# Nanobody variants against Dictyostelium mgp4

The target is GTPase activating protein homolog 4 (mgp4) from Dictyostelium discoideum.

Target sequence: IPIEEIMFKQKSKFPNLDIPYILVLLVNLIKKLDNGMGMKTEGIFRIPGHTSEVNALKKLINEQGEYQFPPDLYSIHPIASLLKLWLREMPQPLIPNYVYDKSLECQSIEEFIVFFKFLPASNQKIITYLAGFLNELVQPDNVVTSKMNLDNVAMVFAPSFLRCDSQDMILANVDREKTLVKLIIEGYLKLS

Starting nanobody, numbered sequentially along the chain: EVQLVESGGGLVQPGGSLRLSCAASGFTFDDWAMGWFRQAPGQEREFVAYINWMSGDTDYSDSAKGRFTISRDNAKNTVYLQMNSLKPEDTGVYFCAAAHDYYTQGDFYDYWGQGTQVTVSS

Backbone model:
Amino acid sequence: IPIEEIMFKQKSKFPNLDIPYILVLLVNLIKKLDNGMGMKTEGIFRIPGHTSEVNALKKLINEQGEYQFPPDLYSIHPIASLLKLWLREMPQPLIPNYVYDKSLECQSIEEFIVFFKFLPASNQKIITYLAGFLNELVQPDNVVTSKMNLDNVAMVFAPSFLRCDSQDMILANVDREKTLVKLIIEGYLKLS
Amino acid sequence: EVQLVESGGGLVQPGGSLRLSCAASGFTFDDWAMGWFRQAPGQEREFVAYINWMSGDTDYSDSAKGRFTISRDNAKNTVYLQMNSLKPEDTGVYFCAAAHDYYTQGDFYDYWGQGTQVTVSS
Repeated sequence: IPIEEIMFKQKSKFPNLDIPYILVLLVNLIKKLDNGMGMKTEGIFRIPGHTSEVNALKKLINEQGEYQFPPDLYSIHPIASLLKLWLREMPQPLIPNYVYDKSLECQSIEEFIVFFKFLPASNQKIITYLAGFLNELVQPDNVVTSKMNLDNVAMVFAPSFLRCDSQDMILANVDREKTLVKLIIEGYLKLS
Repeated sequence: EVQLVESGGGLVQPGGSLRLSCAASGFTFDDWAMGWFRQAPGQEREFVAYINWMSGDTDYSDSAKGRFTISRDNAKNTVYLQMNSLKPEDTGVYFCAAAHDYYTQGDFYDYWGQGTQVTVSS
């Protein structure tokens, strides 16, 4: 479902929220579960949640009016997997294809902001929100335990931000996509 | 040029075993998640198993759990699927695939092999 449709449907229940509620829900769960230690989970966003658990979580979120998780679904890995998957399944990537090539030419966050300021407002708000979360995730206090540094996080999140439409360019652009996501995470304060 | 070449398919009786191999070249194998998919005649391609690139963490479809094991040998750029307790329902063409991350959705995989036929029949 397009972002605009999601924002329209959620407005009655969450009138003051300017990004999709599912993103806030999943990020908050990651931060709060495991006695507040969720962001320190070893291999977070790299180790997959079991497919059956990810599907059960999706079903629970879709069926509940209030988002409460049963105690038997409080593992971090299915939640982290669902966050990446939800972003990957969107009809359009967060960084739209019409700026894909130019965005990969950026050598600094300032160069990215030239294009960023003209993206749809929802895309801007979601990118800023995720960049802030990912910046927190890669702080040394978390990385020492999670083993997920900036390079690792940027690599696993690149498919959630960008989609290469050219088969011939996929290999050539892997490192460039990672580099762009690193710039966004490191420079997130300048996005707002 | 990226290539994924499956081998090890064949005819086997119900209850038998096969080991499929997929030799990869043309990309940095260690940095990619690998998956196995299968397609029966007249059916859509379906997820069987994946293995992640870093720690080699795995998951399986419901039909494969407990019977199939995916593994990888990064020194040989090869991914394997050990298939035990085979059933006629396992018959189909088995494809190896590579992606940036682990997925059950075939559309998210970037590179595909040509497939190897597995036939389970008495």

All structures and binding effects here, however plausible, are computed rather than measured.

## Round 1: N52V

N52V, in the binder's CDR2, gives a predicted loss. Asn52 hydrogen-bonds to the backbone of target Arg46, which a valine side chain cannot do. The variant has no reliable pose, so the cause is uncertain. The starting design remains the current lead.

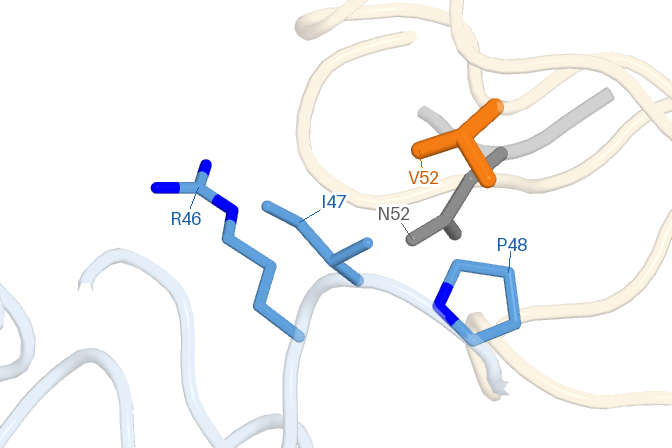
N52V beside target Arg46, Ile47 and Pro48, with the old side chain gray, the new one orange and target residues blue. Here and below, any dashes link polar atoms that lie close in one sampled model; the description keeps to bonds found in a majority of the models.

## Round 2: N52D

With N52D, computed binding probably goes down, and the swap is dropped. Aspartate has nearly the shape of asparagine but adds a charge and cannot donate a hydrogen bond. That may suit the backbone of target Arg46 poorly, though the modelled complex is too uncertain to confirm it.

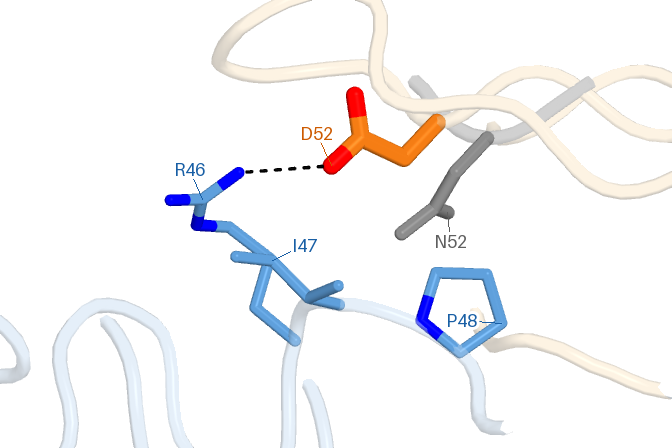
N52D near target Arg46, Ile47 and Pro48.

## Round 3: N52T

N52T brings a large predicted gain and becomes the current lead. The hydrogen bond to the backbone of target Arg46 gives way to packing against target Pro48, and binder Met54 loses its contact with Arg46. The original hydrogen bond is evidently dispensable. Shape alone is an unlikely explanation, since valine is similarly branched. Threonine's hydroxyl may matter, but the contacts do not show how.

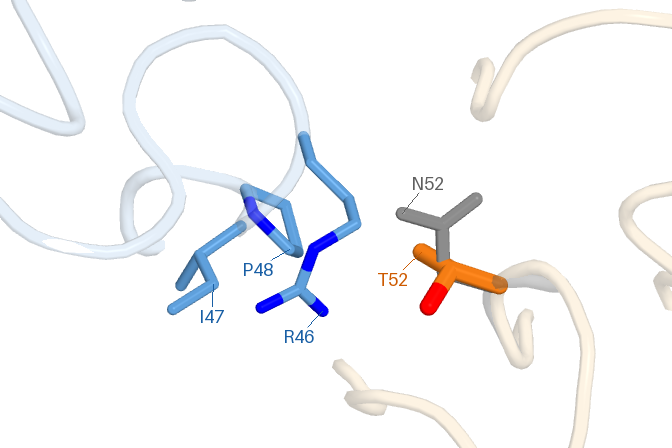
N52T with target Arg46, Ile47 and Pro48.

## Round 4: H100K and Y103I

The CDR3 pair H100K and Y103I is predicted to bind far worse than the current lead and is not kept. Lys100 retains histidine's contact with target Val174 and adds a salt bridge to target Glu177. Ile103 lies against target Ser81, Lys84 and Leu85, whereas tyrosine rested on Arg88. Among other changes, binder Asp57 loses a salt bridge to target Arg46. Neither swap can be blamed alone, but a new charge pair clearly does not guarantee a predicted gain.

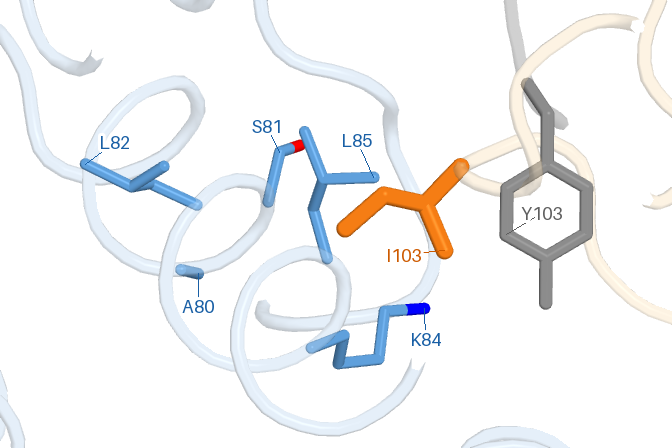
Y103I near target Ser81, Lys84 and Leu85, with the old binder laid onto the new pose.

## Round 5: D101Y

The predicted effect of D101Y, in CDR3, is strongly negative, so Asp101 stays. Its carboxylate forms a salt bridge with Lys84 on a target helix. Tyrosine removes the charge and adds a bulky ring. Either could be costly, but there is no trustworthy pose to inspect.

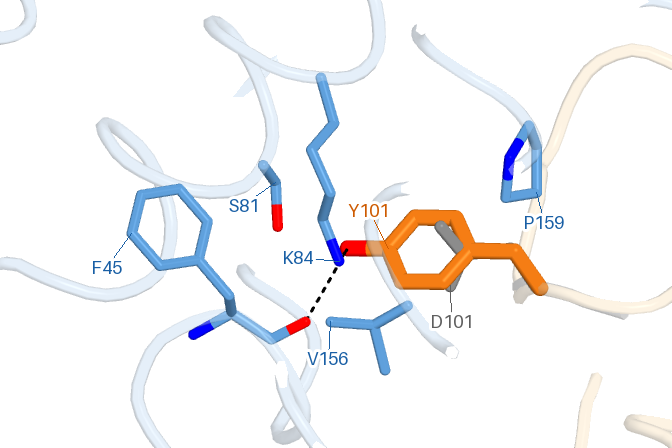
D101Y among target Phe45, Lys84, Val156 and Pro159.

## Round 6: D101E

Computed binding goes down sharply with D101E, and the current lead is unchanged. Glutamate keeps the charge that pairs with target Lys84, yet this variant cannot be placed with confidence. Taken with the tyrosine result, this suggests that the site needs aspartate's short reach, and that charge alone is not enough.

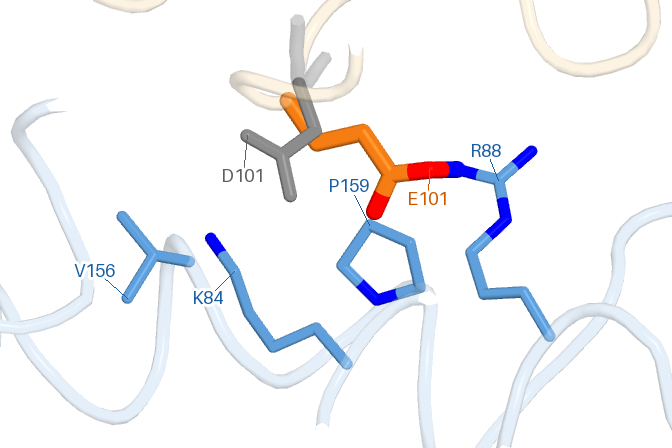
D101E near target Lys84, Arg88, Val156 and Pro159.

## Round 7: H100W and F108S

Together, H100W and F108S in CDR3 give a large predicted loss and are discarded. In the current lead, His100 touches target Val174, and Phe108 lies against target Arg88 and Glu89. Tryptophan may crowd the first site, and serine may leave the second uncovered. The two effects cannot be separated, and no dependable structure emerges.

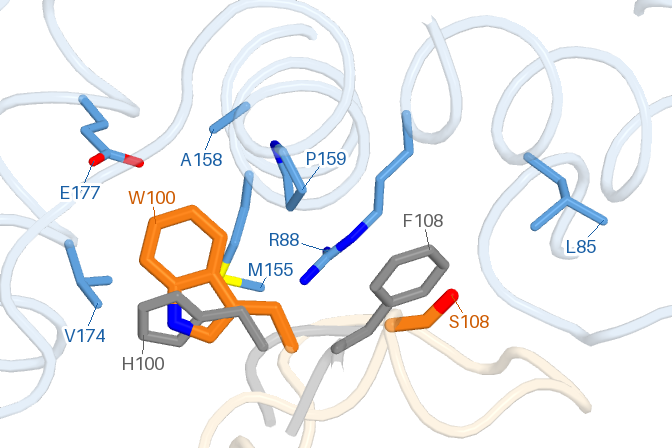
H100W and F108S with target Leu85, Arg88, Val174 and Glu177.

## Round 8: W53Y and Y102L

A binder carrying W53Y in CDR2 and Y102L in CDR3 is predicted to bind far worse, and both swaps are dropped. Trp53 normally rests against target Arg46 and Val156, while Tyr102 contacts target Pro48 and hydrogen-bonds to Ser81. The swaps shrink one ring system and remove the other along with its hydroxyl. Either might weaken the fit, but the new contacts are unresolved.

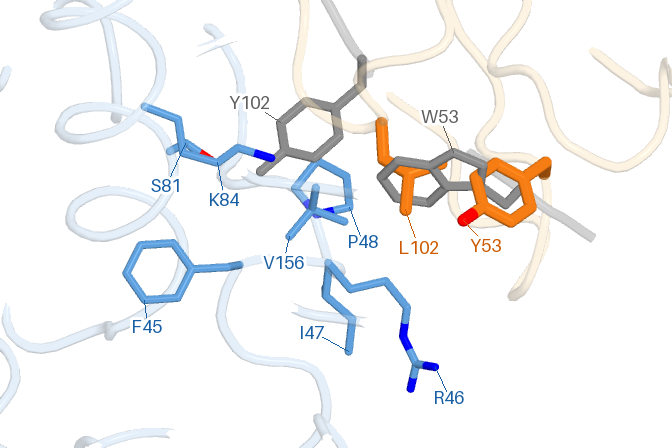
W53Y and Y102L near target Arg46, Pro48, Ser81 and Val156.

## Round 9: D57E and H100R

With D57E in CDR2 and H100R in CDR3, computed binding goes up, making this the current lead. Glu57 still touches target Ile47 and Pro48 but lacks aspartate's salt bridge to Arg46. Arg100 keeps the contact with target Val174 and pairs with Glu177, a natural fit for a long side chain with a positive tip.

Neither swap is tested alone. Lys100 makes the same contacts in round 4, which hints that the predicted loss there comes from Y103I.

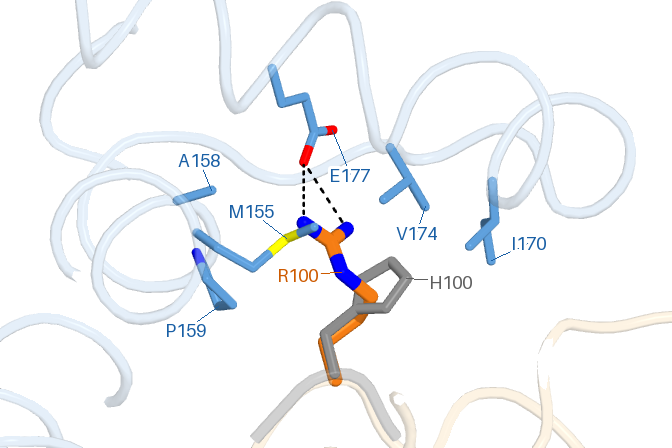
H100R beside target Pro159, Val174 and Glu177.

## Round 10: M54Y and Y102R

Combining M54Y in CDR2 with Y102R in CDR3 has a strongly negative predicted effect, and the current lead stands. Tyr54 reaches target Ile47 and Pro48, whereas methionine had no consistent partner. Arg102 abandons target Pro48 and Ser81 for hydrogen bonds to Thr51 and the Gly49 backbone. The whole binder shifts, and its Tyr50 and Thr52 also come off Pro48. The new contacts may be poor compensation for that disrupted packing.

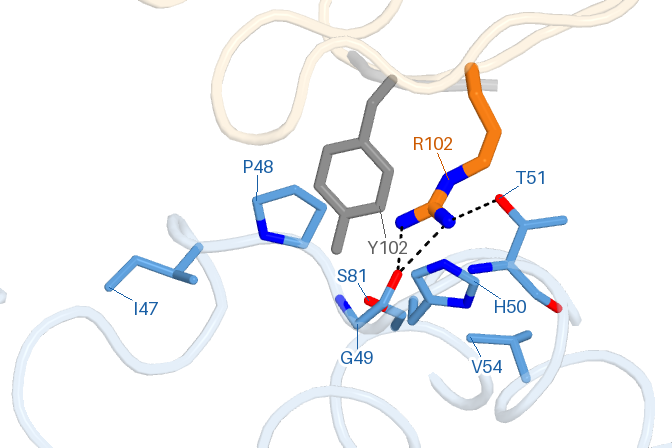
Y102R with target Pro48, Gly49, Thr51 and Ser81.

## Round 11: Y103H

On its own, the CDR3 swap Y103H produces a large predicted loss and is rejected. The smaller ring contacts target Leu85 instead of Arg88. Binder Tyr102 also stops packing against target Ser81, although binder Met54 regains target Arg46. Both histidine and isoleucine at position 103 give up Arg88, suggesting that tyrosine's ring against that arginine is valuable.

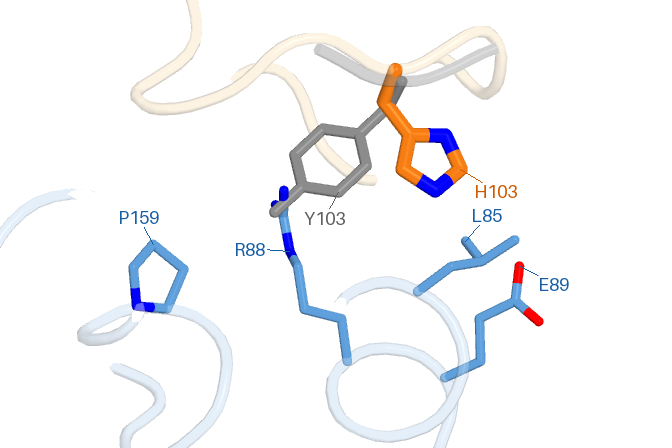
Y103H beside target Leu85, Arg88 and Glu89.

## Round 12: D59H and Y102V

Computed binding falls steeply with D59H in CDR2 and Y102V in CDR3, so neither is carried forward. Asp59 hydrogen-bonds to both the side chain and backbone of target Thr51, while His59 simply leans on target His50. Val102 keeps target Pro48 but loses Ser81. New hydrogen bonds elsewhere, from binder Tyr50 to target Thr51 and binder Tyr103 to target Arg88, apparently do not make up the difference. Each swap's share is unknown.

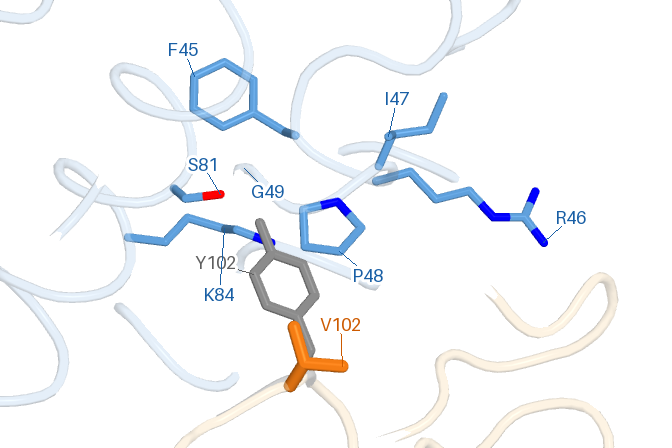
Y102V near target Pro48, Ser81 and Lys84.

## Round 13: M54D and Q105R

M54D in CDR2 and Q105R in CDR3 yield a predicted gain, and both enter the current lead. Asp54 gives a previously unengaged position a salt bridge with target Arg46. Arg105 turns glutamine's hydrogen bond with target Glu89 into another salt bridge. Each swap complements a target charge, so either or both may contribute.

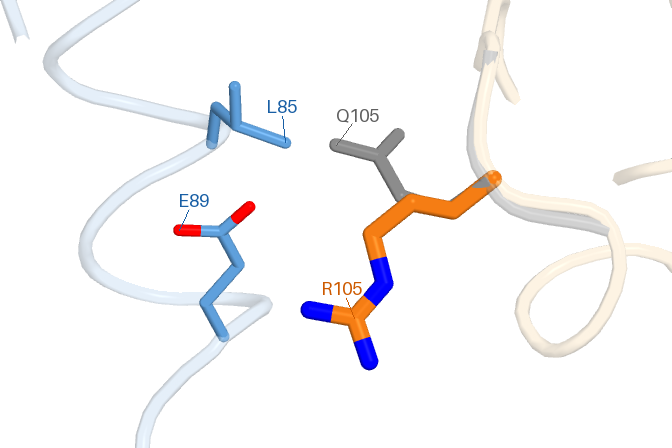
Q105R with target Leu85 and Glu89.

## Round 14: R105K

The R105K variant is predicted to bind worse, so CDR3 keeps Arg105. Lysine preserves the salt bridge to target Glu89 but sits close to target Lys58, where like charges may repel. Elsewhere, binder Tyr111 trades target Leu171 for Gln167, and binder Phe108 picks up target Leu85. Where the positive charge sits seems to matter.

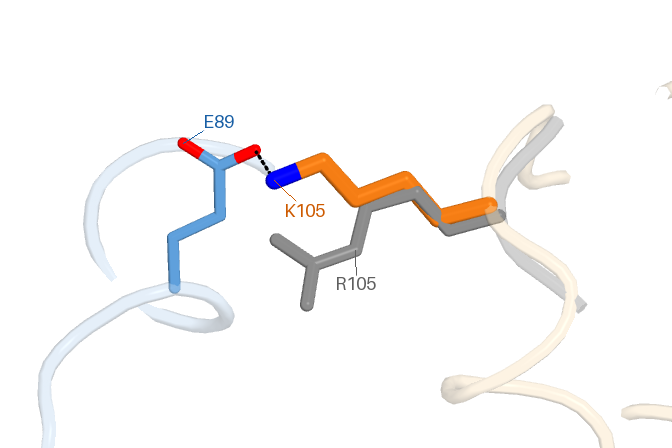
R105K beside target Glu89.

## N52T, M54D, D57E, H100R and Q105R together

The best design in the series carries the swaps from rounds 3, 9 and 13. It is predicted to bind far better than the start, with a confidently modelled interface.

Final sequence: EVQLVESGGGLVQPGGSLRLSCAASGFTFDDWAMGWFRQAPGQEREFVAYITWDSGETDYSDSAKGRFTISRDNAKNTVYLQMNSLKPEDTGVYFCAAARDYYTRGDFYDYWGQGTQVTVSS

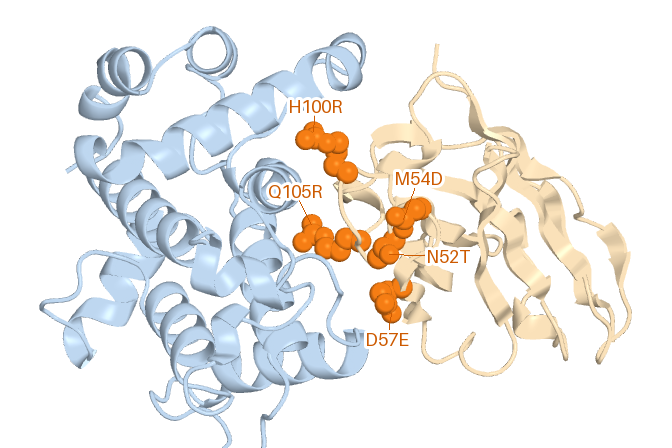
The whole final complex, with the target pale blue, the binder pale orange and side chains that differ from the start as orange spheres.

## What the predictions favor

Along the target stretch from Arg46 to Thr51, the predictions favor close packing around Pro48, supplied by binder Tyr50, Thr52, Glu57 and Tyr102. Threonine at 52 is the only single swap with a predicted gain. Binder Trp53 covers target Arg46 and Val156, Asp59 hydrogen-bonds to target Thr51, and Tyr102 to target Ser81 and Lys84. These three seem worth keeping, though they are replaced only in paired swaps.

Charged target residues are best met by opposite charges: binder Asp54 for Arg46, Asp101 for Lys84, Arg105 for Glu89 and Arg100 for Glu177. Support for positions 54 and 100 comes only from pairs. The models also favor binder aromatics, Tyr103 and Phe108, against target Arg88. Binder Val2, Phe27, Trp32 and Tyr111 surround target Leu171, a hydrophobic contact left untested.

The predictions argue against valine, and probably aspartate, at binder position 52, against a larger residue at 101, and against shrinking the interface aromatics. Even swaps that preserve charge deserve caution, since computed binding prefers aspartate to glutamate at 101 and arginine to lysine at 105.